# Antibody Fv variants against a DUF4315 family protein

Target, a DUF4315 family protein from Holdemania: MEENKEEIQWITKIRRHFNLRIEIYKRKKTIKQCKKEILQTTLQLGKVTYQCFLNQKESEEIAALSSYIQQRLATVAELEQQIQQLRQGEEEQDFLDAMF

Starting Fv, numbered sequentially along each chain: VH: EVQLVESGGGLVQPGGSLRLSCAASGFNFKYKIMNWVRQAPGKGLEWVGEILFESNGYTTHYAESVKGRFTISRDDSKNSLYLQMNSLKTEDTAVYYCARLLFGTNEGGLGGPGLDPWGQGTTVTVSS VL: DIVMTQTPLSLSVTPGQPASISCKSSQSLQLGNLFTLLNWVLQKPGQSPQRLIYEVSNRDSGVPDRFSGSGSGTDFTLKISRVEAEDVGVYYCMQSLRLPTFGQGTKLEIK

Computed backbone of the complex, before any changes:
């Protein structure tokens, strides 16, 4: 009973740590993809903007590409905040575990 | 559970004003573009407008049919979206939905934008 | 504005039979070489709208695999391989490229 309870608690701590690293990895992977898409979309925005400048015309595509870039930048900011919150939560749990 | 709940609908006379609210929960509201969409009785869906987020400067865009009469605002500290409707016309009679612009799915990942979720709607009736 | 045109506007289908809804846009919904921004939305009787498909063919979470979307450019199709009673409602195509606009809706009924 006592030995089994101690083993279960130890396994639970390892699983929590592993799950946390998975959750951080997922968000870092998404951030990397967002940055790739931001770069690609920025290049397209440049092409469309240059063509509009040459022809002295406006394009709805400029607004669409700009909005998409801004949303991806906001997504990166949100994911970075989530990563920070996940790390802070682990530190708080580690502190509580050390006290008990 | 991602949830949107509209309120503030009612009966109003032509030329009157009404303010709708949308309470958001279950997601990080301040990073999301928010939308209003309406549905006249027996009719299809009509986009009303959008509001972006803080890092953009809270830029708004409106359907031509409501431009100059409707104003979208938000309060990120209260997770709330608002629609101020002025100079109301009988044509504005509809169920009004708030909807989040979601890139991808609720479980994360990347994709293009779509409206998800939608609220339950609040009814606005403009009648003499 | 981008005009979205659906056909048919009404469908009556025997349970178990397939259904197909067409949506045409007044201009290409391709954003660069990144995305095609066509969505399908379902409004069941007495309910608010719900997203069904995004980016032409990607089913939202919980959407049965009997629903499939296809198309490119300006021409898009939603197919239901075997219609069930729970599929009744109004189906809208929607573009999210610039300032969303909706098709007129297609009402699906069970015969």
């Amino acid at each position: 009973m006592e030995e089994n309870k101690e083993e279960i608690q130890w396994i639970t701590k390892i699983r929590r740590h592993f799950n946390l690293r998975i959750e951080i990895y997922k968000r870092k992977k998404t951030i990397k993809q967002c940055k790739k898409e931001i770069l690609q979309t920025t290049l397209q925005l440049g092409k469309v903007t240059y063509q509009c400048f040459l022809n002295q015309k406006e394009s709805e595509e400029i607004a669409a590409l700009s909005s998409y870039i801004q949303q991806r930048l906001a997504t990166v900011a949100e994911l970075e905040q989530q990563i920070q919150q996940l790390r802070q939560g682990e530190e708080e749990q580690d502190f509580l575990d050390a006290m008990f | 559970e991602v949830q949107l709940v509209e309120s503030g609908g009612g009966l109003v006379q032509p030329g009157g004003s009404l303010r709708l609210s949308c309470a958001a929960s279950g997601f990080n509201f301040k990073y999301k573009i928010m939308n209003w969409v309406r549905q006249a009785p027996g009719k299809g869906l009509e986009w009303v407008g959008e509001i972006l987020f803080e890092s953009n400067g809270y830029t708004t865009h409106y359907a031509e049919s409501v431009k100059g009469r409707f104003t979208i605002s938000r309060d990120d500290s209260k997770n709330s979206l608002y629609l101020q409707m002025n100079s109301l016309k009988t044509e504005d009679t509809a169920v009004y939905y708030c909807a989040r612009l979601l890139f991808g799915t609720n479980e994360g990942g990347l994709g293009g934008p779509g409206l998800d979720p939608w609220g339950q709607g609040t009814t606005v009736t403009v009648s003499s | 504005d981008i005009v979205m045109t659906q056909t048919p506007l009404s469908l009556s289908v025997t349970p178990g039979q397939p259904a197909s809804i067409s949506c045409k846009s007044s201009q290409s919904l391709q954003l660069g070489n990144l995305f095609t921004l066509l969505n399908w939305v379902l409004q069941k009787p007495g309910q608010s709208p719900q997203r069904l498909i995004y980016e032409v063919s990607n089913r939202d979470s919980g959407v049965p695999d009997r629903f499939s979307g296809s198309g490119s450019g300006t021409d898009f199709t939603l197919k239901i391989s075997r219609v069930e009673a729970e599929d009744v409602g109004v189906y809208y195509c929607m573009q999210s490229l610039r300032l969303p606009t909706f098709g007129q809706g297609t009402k699906l009924e069970i015969k």

All structures and binding effects here are computational predictions, with no experimental measurement behind them.

## 1. Heavy-chain Phe53Tyr

Q: What does adding a hydroxyl through heavy-chain Phe53Tyr do?

A: It brings a large predicted loss. In CDR-H2, Phe53 lies against target Gln70, Gln71 and Ala74, whereas the variant cannot be placed reliably. The hydroxyl may lack room or a polar partner. The starting design remains the current lead.

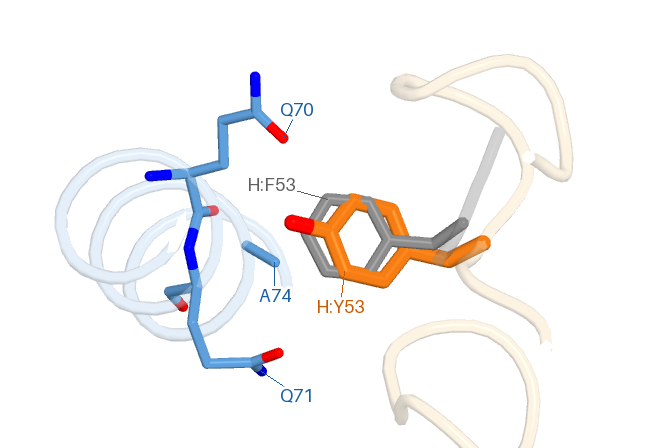
Heavy-chain Phe53Tyr, with the old side chain gray, the new one orange, and target Gln70, Gln71 and Ala74 blue. Dashes in these pictures mark polar contacts in a single prediction; the discussion ignores those that don't recur across predictions.

## 2. Heavy-chain Lys30Gly + Asn56Val

Q: How does heavy-chain Lys30Gly + Asn56Val fare?

A: The predicted effect is strongly negative. Lys30 in CDR-H1 only grazes target Gln81, while Asn56 in CDR-H2 hydrogen-bonds to target Gln70. Valine's side chain cannot make that bond, but the new arrangement is uncertain, and neither substitution can be blamed alone.

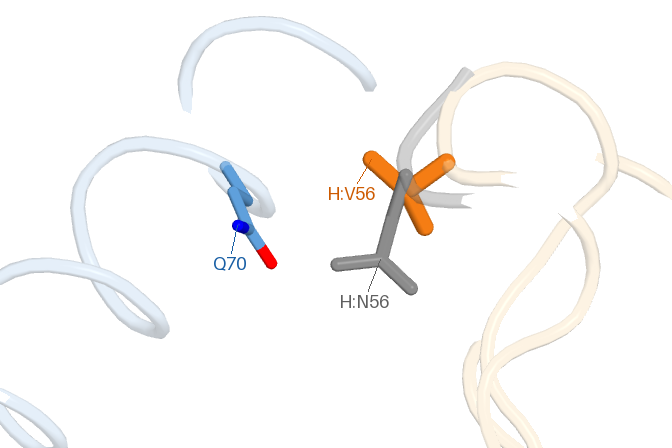
Heavy-chain Asn56Val beside target Gln70.

## 3. Heavy-chain Phe53Leu

Q: What happens when heavy-chain Phe53Leu removes the ring?

A: It is predicted to destabilize the complex, and no dependable binding mode emerges. Since tyrosine also loses, the patch at target Gln70, Gln71 and Ala74 may prefer a flat, wholly nonpolar ring.

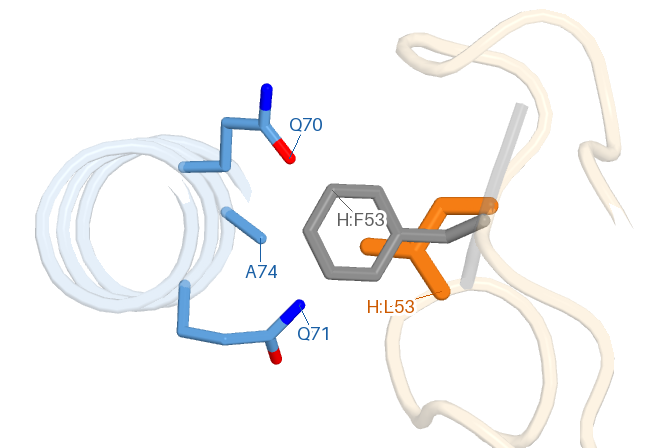
Heavy-chain Phe53Leu with target Gln70, Gln71 and Ala74.

## 4. Heavy-chain Leu110His

Q: How does heavy-chain Leu110His, in CDR-H3, affect the complex?

A: A large predicted loss follows. Leu110 nestles among target Thr30, Gln33, Cys34 and Arg72. Histidine's contacts are unresolved, but its rigid, polar ring probably fits this site less well than a branched hydrocarbon.

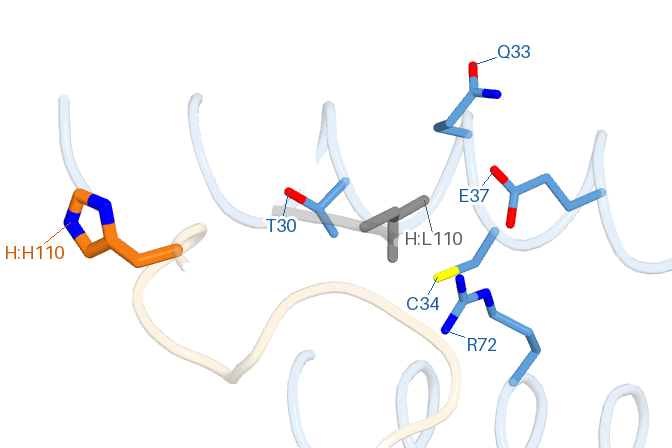
Heavy-chain Leu110His overlaid on the earlier design's pose, with target Thr30, Gln33, Cys34 and Arg72.

## 5. Light-chain Gly32Asp

Q: What comes of charging CDR-L1 with light-chain Gly32Asp?

A: It is predicted to destabilize the complex greatly, leaving the Fv's placement uncertain. Gly32 just brushes target Gln44 and Glu61. Aspartate might repel that glutamate or disturb a loop shape that needs glycine.

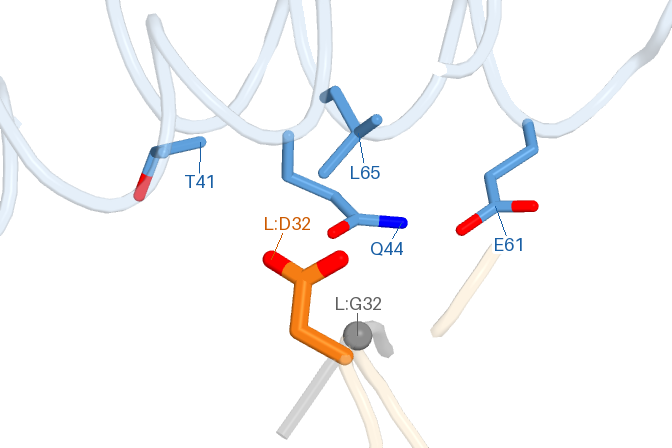
Light-chain Gly32Asp superimposed on the earlier design's pose, near target Gln44 and Glu61.

## 6. Light-chain Leu31Trp

Q: What does the extra bulk of light-chain Leu31Trp do?

A: The predicted effect is sharply negative. Leu31 in CDR-L1 meets a hydrophobic patch of target Ala64, Leu65 and Tyr68. The variant yields no trustworthy structure, though tryptophan may simply be too big.

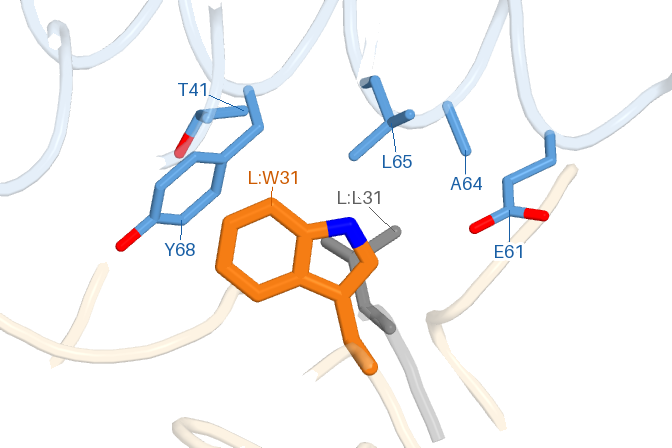
Light-chain Leu31Trp laid over the earlier design's pose, with target Ala64, Leu65 and Tyr68.

## 7. Heavy-chain Ile33Asn

Q: How does heavy-chain Ile33Asn, in CDR-H1, compare with the current lead?

A: It shows a large predicted loss, with no settled binding mode. Ile33 makes only marginal contact with target Gln71, too little to explain this. Its hydrophobic side chain may instead support the neighboring loops.

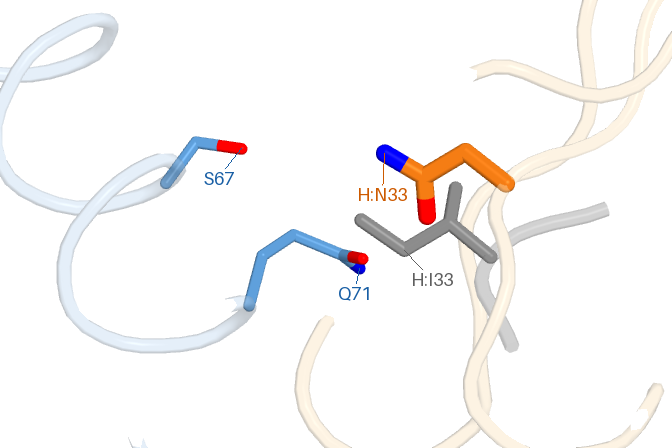
Heavy-chain Ile33Asn near target Ser67 and Gln71.

## 8. Heavy-chain Asn28Tyr

Q: What does the larger side chain of heavy-chain Asn28Tyr do?

A: It gives a predicted gain and becomes the current lead. Asn28 in CDR-H1 touches only target Glu78. Tyrosine keeps that contact and reaches along the helix to Gln81, Gln82 and Gln85, hydrogen-bonding to the last. A broad ring with a polar tip plausibly suits these long, polar side chains.

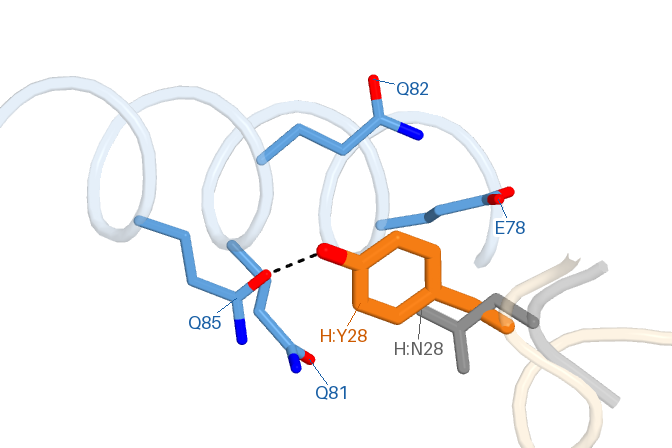
Heavy-chain Asn28Tyr with target Glu78, Gln81, Gln82 and Gln85.

## 9. Heavy-chain Asn56Tyr

Q: What about the same exchange in CDR-H2, heavy-chain Asn56Tyr?

A: Here the predicted loss is large, and the complex cannot be modelled with confidence. The hydrogen bond from Asn56 to target Gln70 may require a compact polar side chain, which would also fit the result with valine in variant 2.

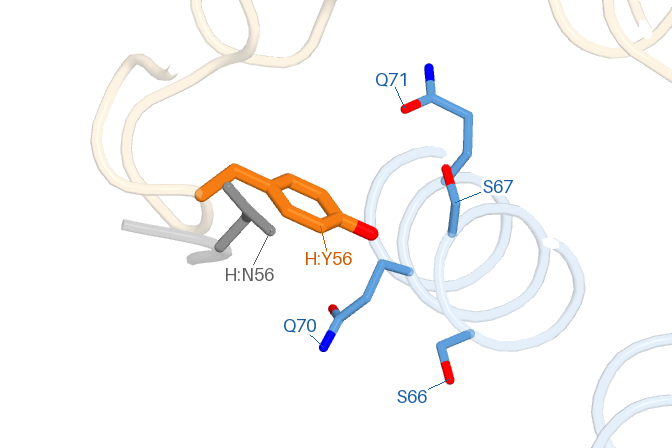
Heavy-chain Asn56Tyr near target Ser66, Ser67, Gln70 and Gln71.

## 10. Light-chain Leu31Trp

Q: With heavy-chain Tyr28 in place, how does light-chain Leu31Trp fare?

A: Again it is predicted to destabilize the complex severely, with no reliable placement. Added contacts elsewhere apparently cannot make up for leucine's fit against target Ala64, Leu65 and Tyr68.

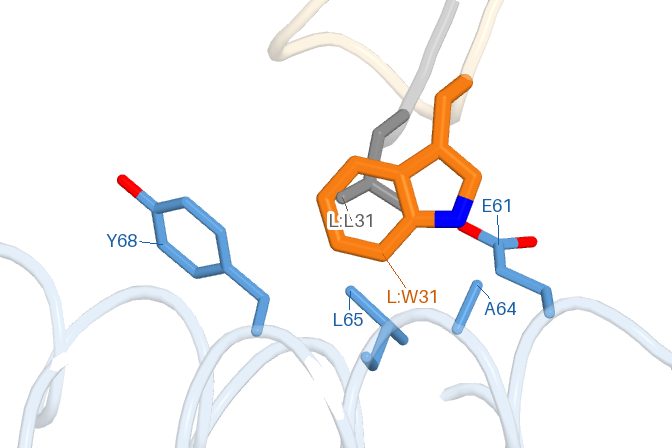
Light-chain Leu31Trp with target Glu61, Ala64, Leu65 and Tyr68.

## 11. Heavy-chain Phe103Tyr + light-chain Leu34Asp

Q: What results from heavy-chain Phe103Tyr + light-chain Leu34Asp?

A: The pair produces a large predicted loss and an uncertain structure. In the current lead, Phe103 in CDR-H3 rests against target Tyr68, Gln71 and Arg72, and Leu34 in CDR-L1 against target Thr41. A buried hydroxyl or a charge near target Glu37 could be costly, but the effects cannot be separated.

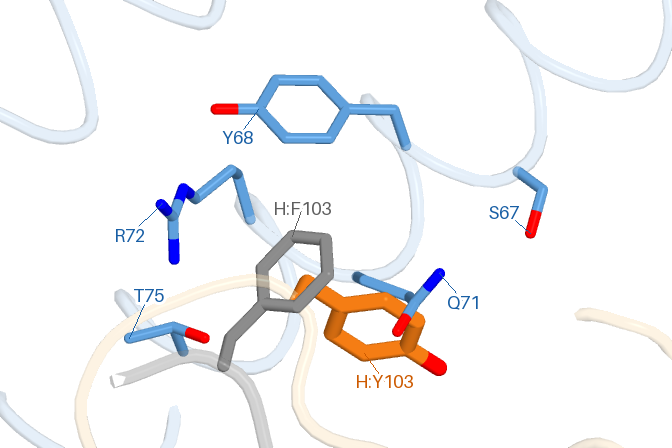
Heavy-chain Phe103Tyr overlaid on the earlier design's pose, with target Tyr68, Gln71 and Arg72.

## 12. Light-chain Leu34Thr

Q: What does light-chain Leu34Thr do by itself?

A: The predicted effect is about neutral, so the current lead keeps leucine. Threonine gives up the contact with target Thr41 and finds no lasting replacement, suggesting that this contact contributes little.

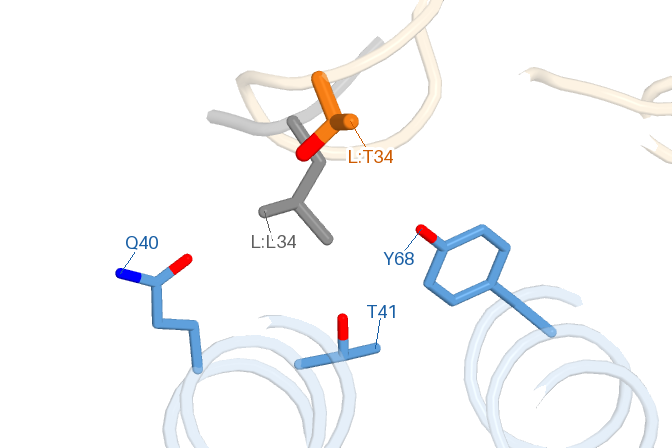
Light-chain Leu34Thr near target Gln40, Thr41 and Tyr68.

## 13. Heavy-chain Tyr28Ser

Q: What if heavy-chain Tyr28Ser keeps a hydroxyl without the ring?

A: The result is a predicted loss. Serine touches and hydrogen-bonds to target Glu78 but no longer reaches Gln81, Gln82 or Gln85. Heavy-chain Leu110 also loses contact with target Cys34. As with asparagine, a short side chain seems to cover too little of the helix.

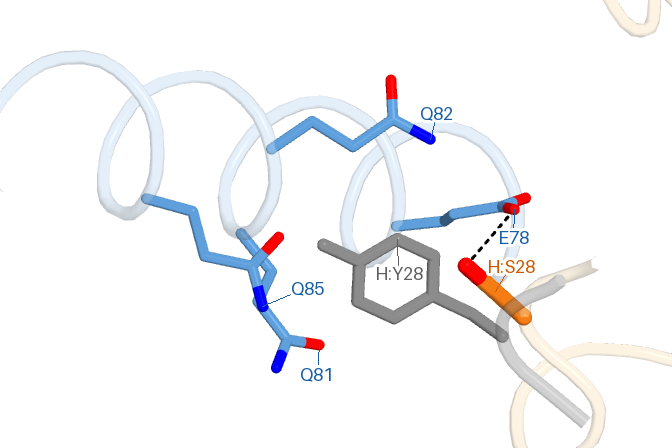
Heavy-chain Tyr28Ser with target Glu78, Gln81, Gln82 and Gln85.

## 14. Heavy-chain Leu110His

Q: How does heavy-chain Leu110His behave alongside heavy-chain Tyr28?

A: The predicted effect is still strongly negative, and the binding mode is again unclear. This supports the inference that target Thr30, Gln33, Cys34 and Arg72 favor an aliphatic partner.

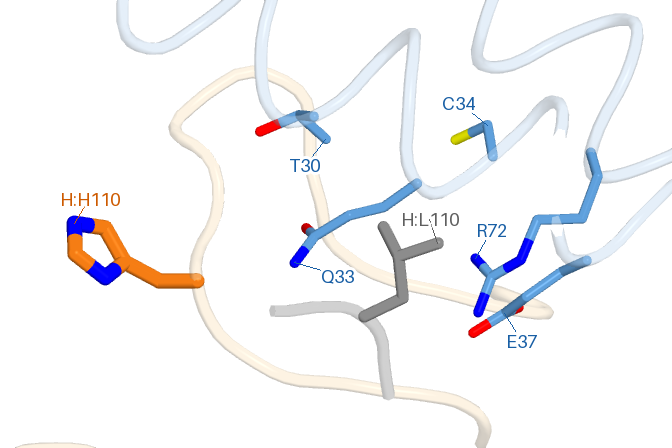
Heavy-chain Leu110His superimposed on the earlier design's pose, with target Thr30, Gln33, Cys34 and Arg72.

## 15. Heavy-chain Leu102Asp + light-chain Phe35His

Q: What results from heavy-chain Leu102Asp + light-chain Phe35His?

A: Together they are predicted to stabilize the complex, and both enter the current lead. At position 102 in CDR-H3, neither residue contacts the target consistently. In CDR-L1, His35 retains phenylalanine's packing against target Tyr68 and adds hydrogen bonds to target Glu37 and Tyr68. Light-chain Leu97 also gains contact with target Ala64. The new bonds are a plausible cause, but neither substitution is tested alone.

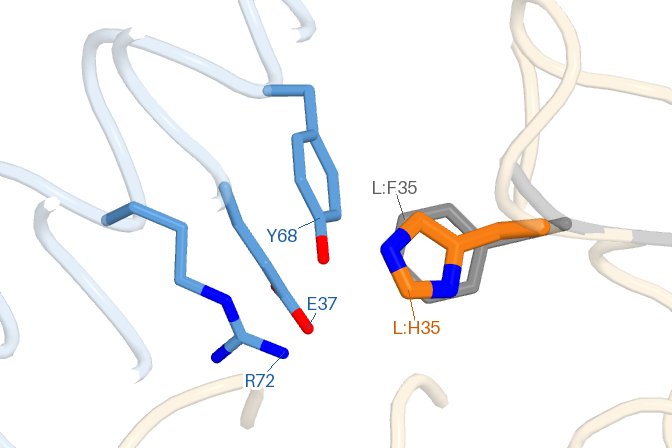
Light-chain Phe35His with target Glu37, Tyr68 and Arg72.

## 16. Heavy-chain Phe103Pro

Q: What happens when heavy-chain Phe103Pro removes an aromatic ring from CDR-H3?

A: There is a predicted gain, making this the current lead. Proline gives up phenylalanine's packing against target Tyr68, Gln71 and Arg72 but keeps the backbone hydrogen bond to Arg72, while heavy-chain Thr105 newly meets target Thr30. These contacts do not fully explain the gain; proline may hold the loop in a favorable shape.

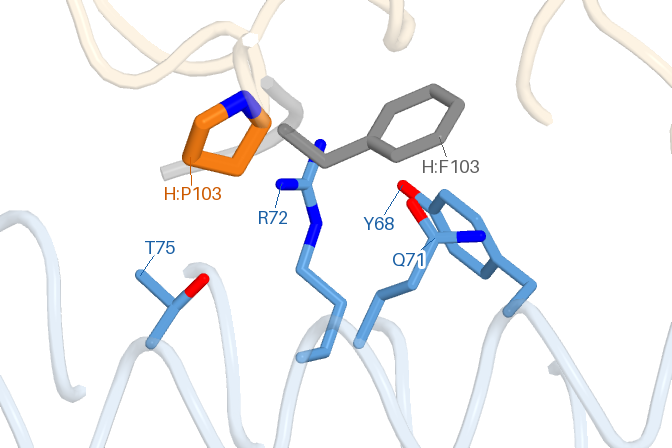
Heavy-chain Phe103Pro with target Tyr68, Gln71, Arg72 and Thr75.

## 17. Heavy-chain Gly104Asn

Q: What does the adjacent heavy-chain Gly104Asn do?

A: Predicted binding is essentially unchanged, and glycine stays. Gly104 only skims target Arg72, and asparagine makes no persistent contact, so a side chain here seems to add little.

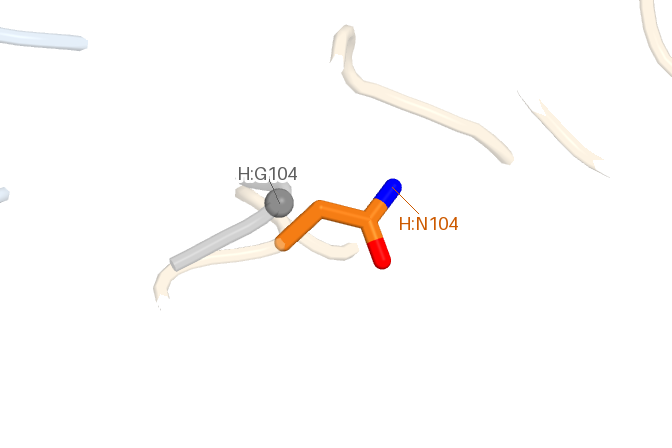
Heavy-chain Gly104Asn, with no target residue close enough to draw.

## The overall best design

The best variant combines heavy-chain Asn28Tyr + Leu102Asp + Phe103Pro with light-chain Phe35His, for a large predicted gain over the start and a confidently modelled interface.

Its sequence: VH: EVQLVESGGGLVQPGGSLRLSCAASGFYFKYKIMNWVRQAPGKGLEWVGEILFESNGYTTHYAESVKGRFTISRDDSKNSLYLQMNSLKTEDTAVYYCARLDPGTNEGGLGGPGLDPWGQGTTVTVSS VL: DIVMTQTPLSLSVTPGQPASISCKSSQSLQLGNLHTLLNWVLQKPGQSPQRLIYEVSNRDSGVPDRFSGSGSGTDFTLKISRVEAEDVGVYYCMQSLRLPTFGQGTKLEIK

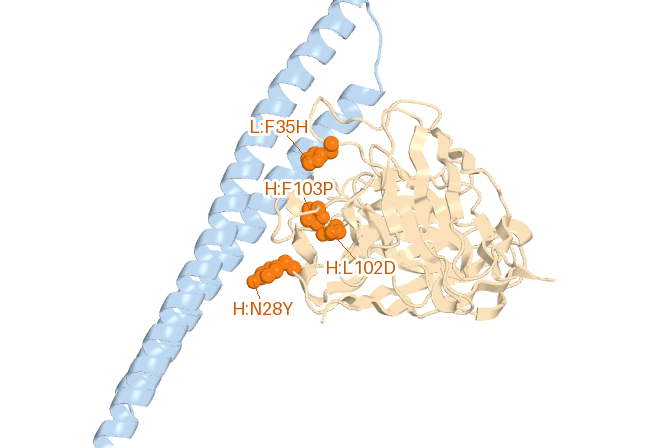
The whole final complex, with the target pale blue, the binder pale orange, and side chains that differ from the start as orange spheres.

## What this target wants from a binder

Along the target helix from Gln70 to Gln85, the predictions favor heavy-chain tyrosine at 28, phenylalanine at 53, a compact hydrogen-bonding residue at 56 and hydrophobic isoleucine at 33. Heavy-chain Tyr31 and Lys32, never varied, add a hydrogen bond to target Gln81 and a salt bridge to target Glu78.

Around target Arg72, they favor heavy-chain leucine at 110 and proline at 103, with backbone hydrogen bonds from Pro103 and Gly111. Around target Tyr68, they favor light-chain leucine at 31 and a polar ring at 35, the latter tested only with heavy-chain Asp102. Heavy-chain Glu107 and light-chain Arg98 form further modelled salt bridges, to target Lys26 and Glu60 respectively.

The predictions argue against bulky rings at light-chain 31 or heavy-chain 56, aspartate at light-chain 32, and added polarity at heavy-chain 33, 53 or 110.